Scientist: The target is an HMA domain-containing protein from Micrococcales: MDDTALLVDGMTCVHCERAVTAELERLPQVEGVEADATSGRVRVLHSAPLNPAVVAEAIADAGYTLRSSAERPRG

The starting binder is a nanobody: QVQLVESGGGLVQAGGSLRLSCAASGYTDSLNLAGWYRQAPGKERELVAGISFTRDYIYYADSVKGRFTISRDNAKNTVYLQMNSLKPEDTAVYYCAARDSSSARFSYWGQGTQVTVSS

The predicted pose of the binder on its target:
């Protein structure tokens, strides 16, 4: 059981946490999700490795954007 | 109540192919995910492939990518695992599992089918 931390842009309200959680839980290897709209942080518990591209797609399906490791000049 | 019945296991030479089937019966409308697990002697059970019924999310373990394909026939309530280019390391008991929409864990399990790959 592994724990992966994600940073998600565009979560501006409490309902955003539920949307992100629901989409990530549709991934077969995901067993739990803790999303915090205030910080944009999402913790994912998973029984097998996550594919970054698939995770990005799930976040986009929820209506938000998975932040890549490359930072823009300003937030 | 949901019952899962696997079929298609057997003995095959390395490089060969097998197709596993998992037929679901009973109240299947609430199922939202299926997966194939395997367990070799002395090892822990591992998720080999999974398929979501409500999105195009599919998972494959790295050890089987490009060789195994999971698919579903909605009309038959059946999930398949096509296993190509089999290796001795694929030898295991293969289990079909399904997840109910009301649970975050796989709740229904088949009895398992043996796959043996000889070198």

Which part of the target are we looking at?

Colleague: The stretch from E23 to G32, running from a helix through a loop into a strand, along with neighbors such as A48 and the helical residues V54, E57, A58 and D61. All structures and effects on binding here are computed, not measured. Numbering is sequential along each chain and follows no antibody scheme. Each mutant is made from the best design so far, the reference, and compared with it. We begin with the starting nanobody, which has no reliable pose on the target.

Scientist: Does Y57V, in CDR2, make the nanobody bind better?

Colleague: No, it is predicted to bind worse. Valine removes the ring and hydroxyl, but neither version docks convincingly, so contacts can't explain the loss.

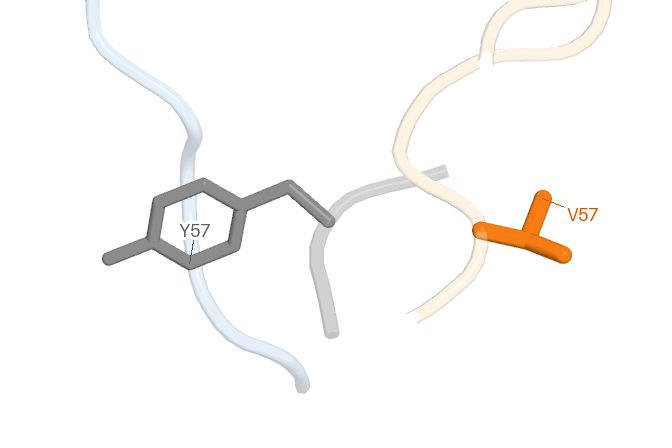
Y57V, with the old binder overlaid on the mutant's pose and no target residue near enough to draw; close-ups show old side chains gray, new ones orange and target residues blue. In every panel, a dashed line is a polar contact in that particular model; the text counts only contacts that most of the models share.

Scientist: Would G50D in CDR2 with R99W in CDR3 mature affinity?

Colleague: No, the pair erodes predicted affinity. It adds an acid and trades a positive charge for a large ring, and the placement stays too uncertain to say which matters.

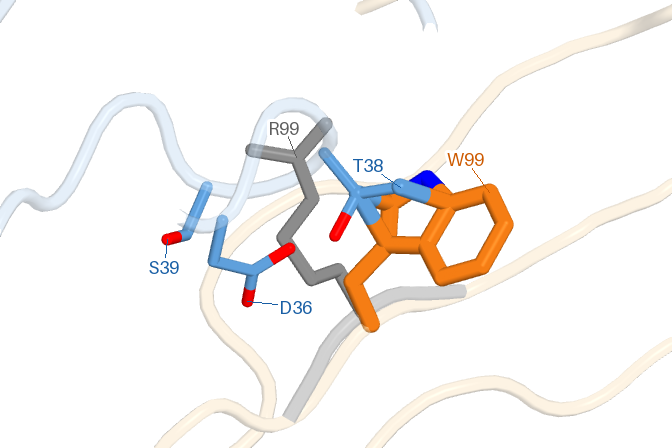
R99W near target D36, T38 and S39, with the old binder overlaid on the mutant's pose.

Scientist: Does a mutant with L33Q in CDR1, plus G50I and Y57L, bind more tightly than the reference?

Colleague: No, modelled binding is weaker. Position 33 turns polar while 50 and 57 become aliphatic, again without a dependable pose to interpret.

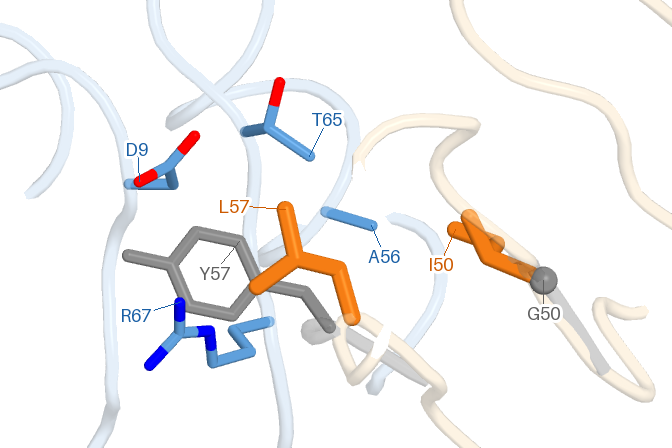
Y57L and G50I near target D9, A56, T65 and R67, with the old binder overlaid on the mutant's pose.

Scientist: Do R55G and Y59W, both in CDR2, make a better binder?

Colleague: No, a worse one, by prediction. One removes a charged side chain and the other enlarges a ring. With no settled pose, the cause remains open.

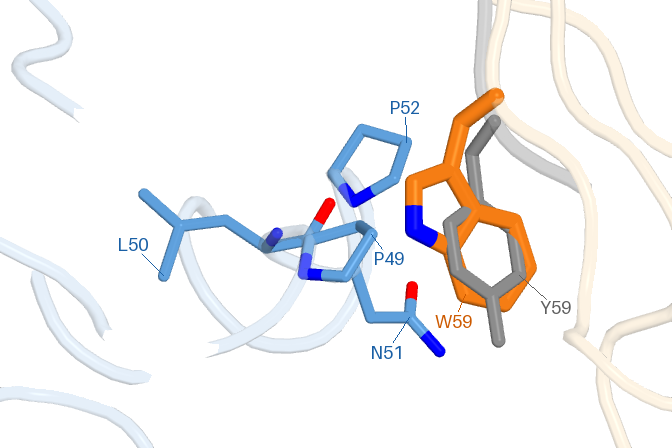
Y59W near target P49, L50, N51 and P52, with the old binder overlaid on the mutant's pose.

Scientist: How would T54E in CDR2, with R99K and S101Y in CDR3, change engagement?

Colleague: They strengthen predicted engagement, and a credible pose appears. Binder E54 forms a salt bridge with target R26, while binder K99 and Y101 graze target E25 and R26, respectively. The charge pairing may help, but the three mutations arrive together, so none can be singled out. All enter the reference.

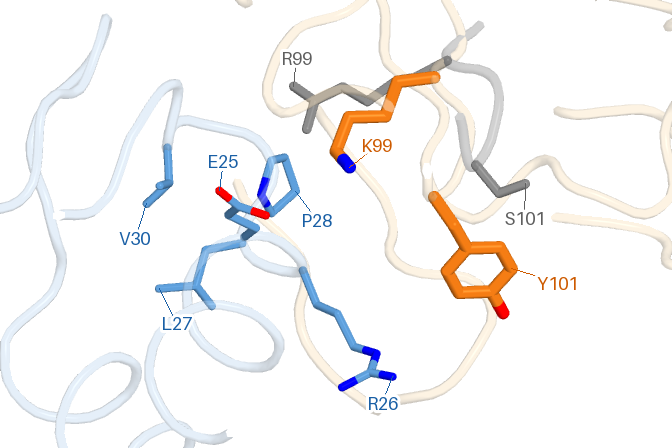
R99K and S101Y beside target E25, R26, L27, P28 and V30.

Scientist: Does L33Y with K99R bind more poorly than that reference, or at least as well?

Colleague: Far more poorly, the prediction says. In the reference, binder L33 rests against target R26 and P28, and binder K99 just reaches target E25. The mutant has no trustworthy pose. Larger side chains may crowd this stretch, though either mutation could be responsible.

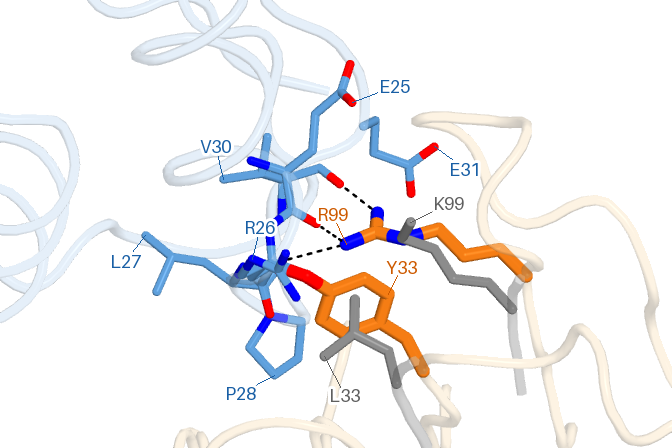
L33Y and K99R beside target E25, R26, L27, P28, V30 and E31.

Scientist: Does binding go up with Y59T and the CDR3 mutations R105K and F106V?

Colleague: No, computed binding falls sharply, and the pose becomes uncertain. Beforehand, binder Y59 lies against target P28, Q29 and A48, binder R105 makes a salt bridge with target E31, and binder F106 brushes target P28. Lysine keeps the charge, so lost ring packing is a plausible cause, but it isn't isolated.

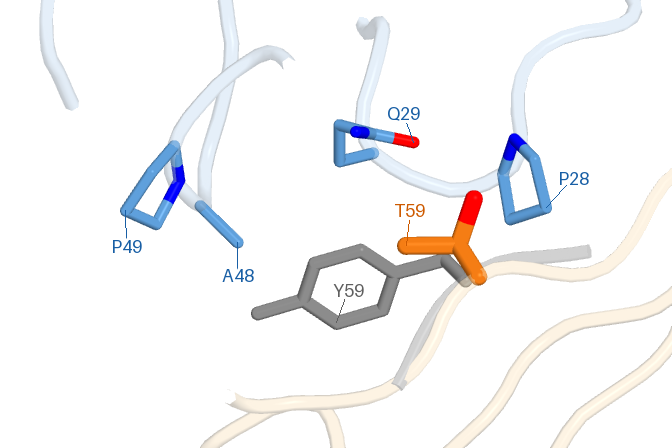
Y59T overlaid on the earlier pose, with target P28, Q29, A48 and P49.

Scientist: Would G50A, Y57W and F106P count as affinity maturation?

Colleague: No, they severely erode predicted affinity. In the reference, binder Y57 hydrogen-bonds to target E23 and D61 while nestling among R26, L27, E57 and A58. Binder G50 and F106 only skim target P28. The mutant can't be placed reliably. Tryptophan is bulkier and lacks tyrosine's hydroxyl, which may matter, but proline could also distort CDR3.

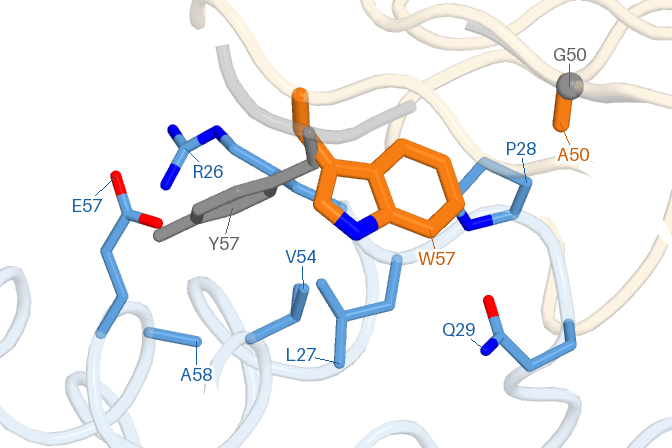
Y57W and G50A overlaid on the earlier pose, with target R26 through Q29, V54, E57 and A58.

Scientist: Does the L33V mutant bind more tightly than the reference?

Colleague: Yes, far more tightly in the model. Valine sits against target R26 and P28, as leucine does. The new contacts come from binder K99, which gains hydrogen bonds to the backbone of target L27 and V30 and presses against P28. The shorter side chain may let the surfaces settle so that lysine's amino group reaches backbone carbonyls. L33V joins the reference.

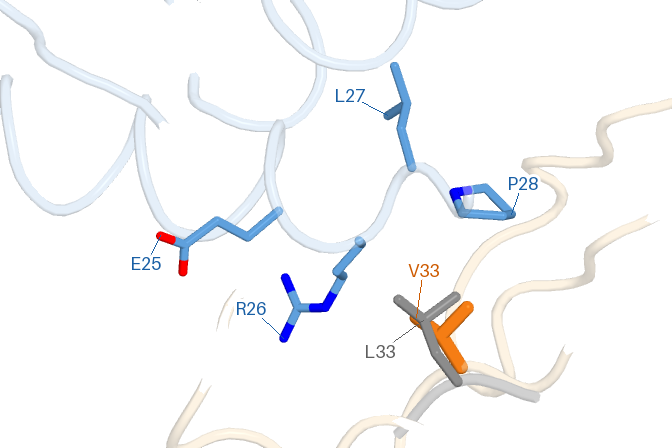
L33V beside target E25, R26, L27 and P28.

Scientist: Does Y59V alone make a better binder?

Colleague: No, it is expected to be much worse. Tyrosine spans target P28, Q29 and A48, and with valine the pose is no longer secure. Aromatic rings pack well against proline, and a short branched side chain probably can't cover that surface. That also fits the mutant containing Y59T.

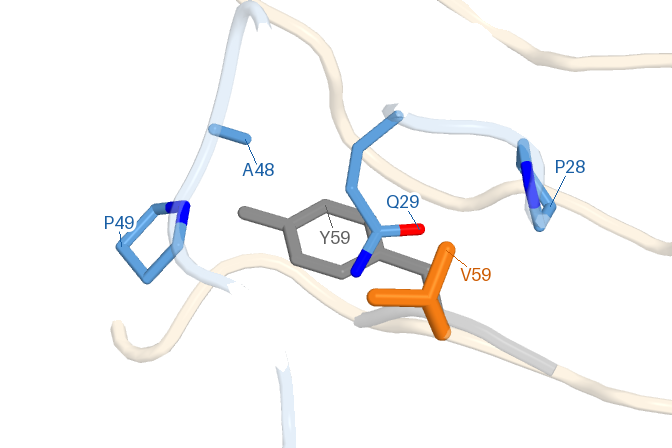
Y59V overlaid on the earlier pose, with target P28, Q29, A48 and P49.

Scientist: How would K99W change engagement?

Colleague: It greatly weakens modelled engagement. Lysine here hydrogen-bonds to the backbone of target E25, L27, P28 and V30, whereas the tryptophan mutant finds no convincing placement. I infer that this loop suits a small charged tip on a flexible chain, which neither an indole ring nor arginine's broad end reproduces.

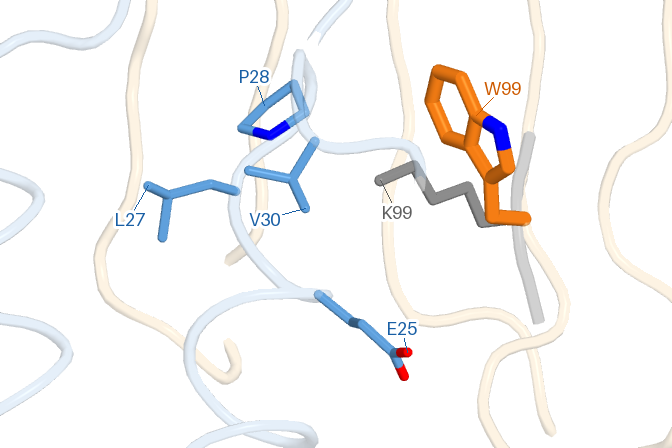
K99W overlaid on the earlier pose, with target E25, L27, P28 and V30.

Scientist: Is binding poorer, stronger or comparable with E54M and R55Y?

Colleague: Much poorer, by prediction. Methionine gives up the salt bridge to target R26 and scarcely reaches it. Tyrosine still contacts target E23 and D61, but without arginine's salt bridges to them. Removing binder R55 does relieve a like-charge encounter with target R26, yet the lost charge pairs appear to outweigh that.

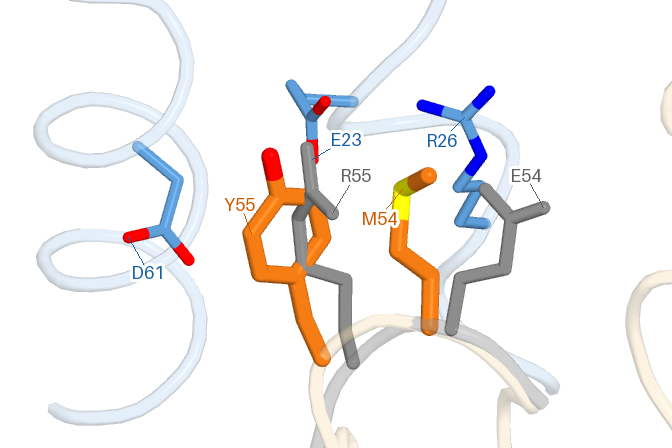
R55Y and E54M beside target E23, R26 and D61.

Scientist: Do A34M in CDR1 and F53L in CDR2 make it bind better?

Colleague: Yes, predicted binding goes up. Neither position keeps a consistent contact with the target, before or after. Elsewhere, binder Y101 gains a hydrogen bond to target R26, and binder F106 loses its packing against target P28. The effect may come through loop shape, but the contacts don't establish that. Both mutations are carried forward.

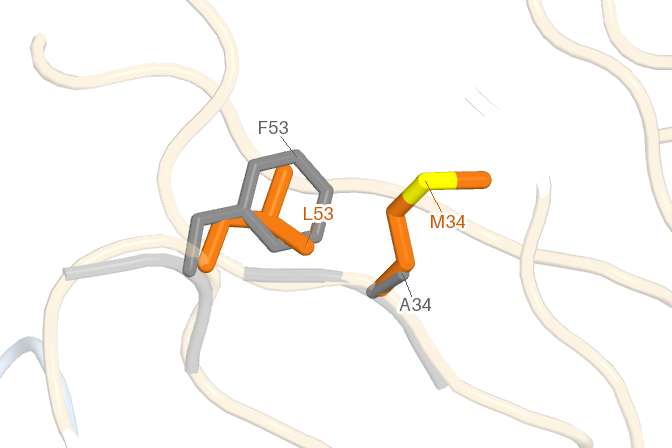
A34M and F53L, with no target residue near enough to draw.

Scientist: Would S52Q in CDR2, together with Y101E, mature affinity?

Colleague: No, computed affinity drops steeply. Glutamine keeps serine's contact with target R26 and adds a hydrogen bond to its backbone, but glutamate loses tyrosine's bond to that residue. Binder Y57 also trades its hydrogen bond to target E23 and its packing against R26 for contacts with P28 and Q29. The added bond seems to come at the cost of a better arrangement nearby.

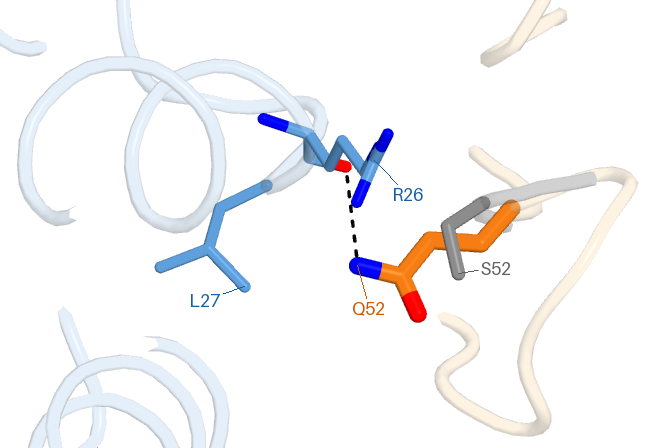
S52Q beside target R26 and L27.

Scientist: Does I51S in CDR2, with K99F and Y101R, give tighter binding?

Colleague: No, predicted binding is far weaker, and the pose changes. Phenylalanine lies against target V54, in place of lysine's bonds to the L27 and V30 backbone. Binder R101 forms a salt bridge with target D61 and a backbone hydrogen bond with R26, while binder position 51 shifts its faint contact from target P28 to A53. These contacts apparently don't compensate for what is lost.

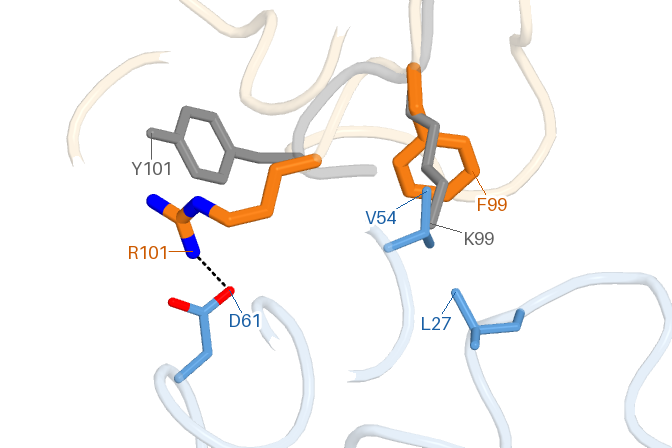
K99F and Y101R near target L27, V54 and D61, with the old binder overlaid on the mutant's pose.

Scientist: Do I58V in CDR2 and F106I make a better binder?

Colleague: No, a worse one in the model. Valine picks up a glancing contact with target V54, and isoleucine loses phenylalanine's with target P28. Binder N32 gains a hydrogen bond to the backbone of target E25, while binder R105 loses packing against target E31. These small shifts offer no clear explanation.

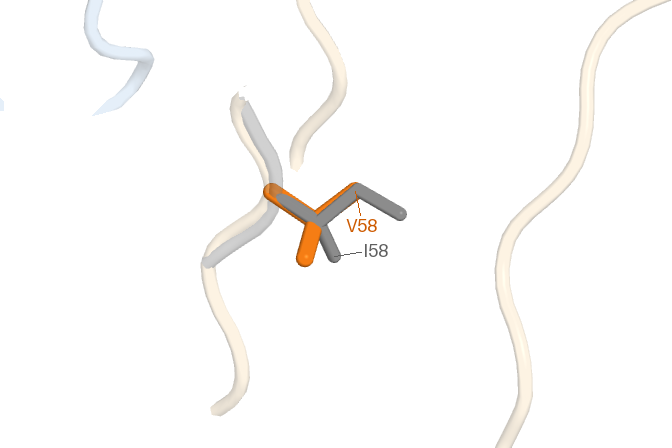
I58V, with no target residue near enough to draw.

Scientist: How would R55Q and Y59I change engagement?

Colleague: They weaken predicted engagement substantially, leaving no reliable pose. Neutral glutamine can't replace arginine's salt bridge to target E23, and isoleucine has no ring to lay across target P28, Q29 and A48. Both losses echo earlier mutants, though their shares are unknown.

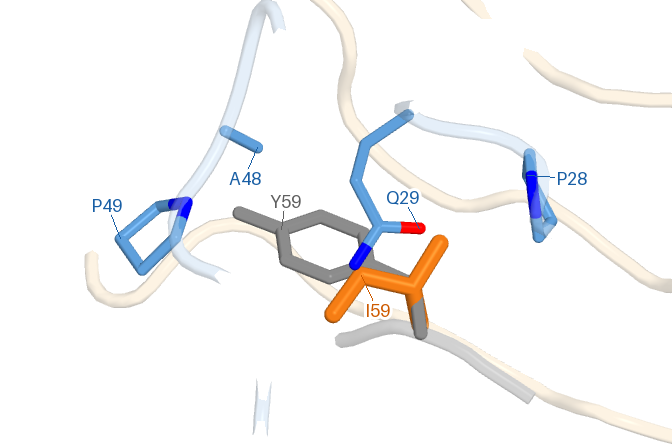
Y59I beside target P28, Q29, A48 and P49.

Scientist: In your view, is binding poorer, stronger or comparable with N32S in CDR1 and E54R?

Colleague: Predicted binding is comparable, so the reference stands. Binder N32 rests on target R26, which binder E54 by now only grazes, and neither replacement holds a contact. Binder S52, R55 and Y101 also lose contacts with that arginine, while binder R55 gains packing against target D61, and binder F106 against target P28. Tolerating a charge reversal suggests that the acid at 54 is dispensable in this setting.

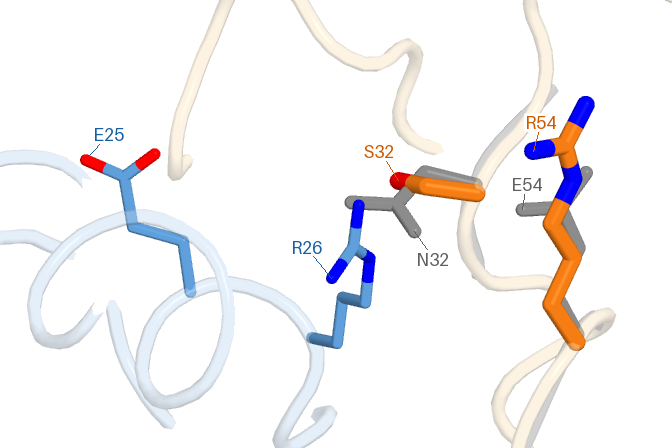
N32S and E54R beside target E25 and R26.

Scientist: Does it bind better with N32H, R55M and Y101R?

Colleague: No, it is predicted to bind much worse. Histidine contacts target E25 as well as R26, but methionine loses the salt bridge to target E23. Binder R101 puts a positive charge beside target R26 where tyrosine offers a hydrogen bond, and binder S52 loses its packing there. Poorer charge matching is a likely contributor.

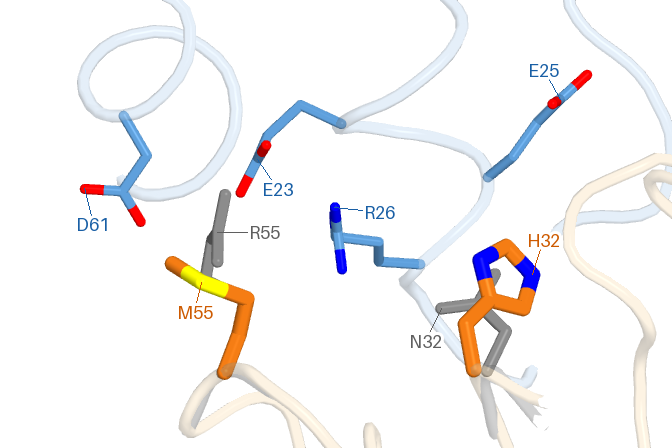
R55M and N32H beside target E23, E25, R26 and D61.

Scientist: Which design is best overall?

Colleague: The one carrying L33V, A34M, F53L, T54E, R99K and S101Y. It is predicted to bind far better than the start, with moderate confidence in its interface. Its sequence is: QVQLVESGGGLVQAGGSLRLSCAASGYTDSLNVMGWYRQAPGKERELVAGISLERDYIYYADSVKGRFTISRDNAKNTVYLQMNSLKPEDTAVYYCAAKDYSSARFSYWGQGTQVTVSS

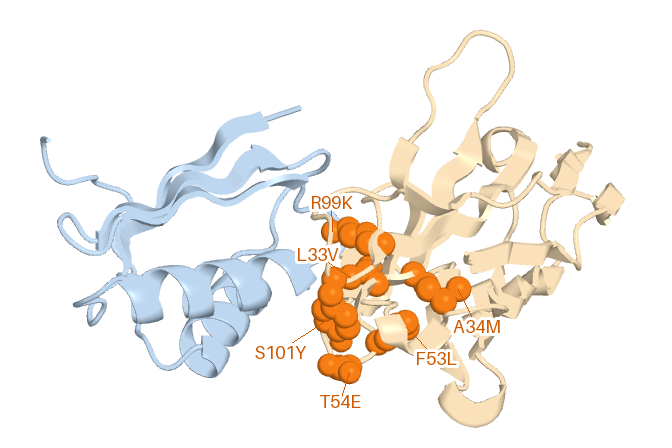
The final complex, with the target pale blue, the binder pale orange and side chains that differ from the start as orange spheres.

Scientist: So what does this target want from a binder?

Colleague: The predictions favor a close fit around the target's P28 loop. Single mutations support a compact valine at binder position 33, a lysine at 99 to bond with the loop's backbone, and a tyrosine at 59 to cover target P28, Q29 and A48.

Contacts and combined mutations also point to binder Y57, whose ring packs into the site while it bonds to target E23 and D61, and to positive charges at binder 55 and 105, facing target E23 and E31. Beside target R26, a neutral hydrogen-bonding tyrosine at binder 101 appears to suit. Binder M34 and L53 are favored as a pair despite having no lasting contact.

The predictions argue against an aromatic ring at 99 or a short branched side chain at 59. Less directly, they discourage extra bulk at 33, removing the charge at 55, and adding either charge at 101.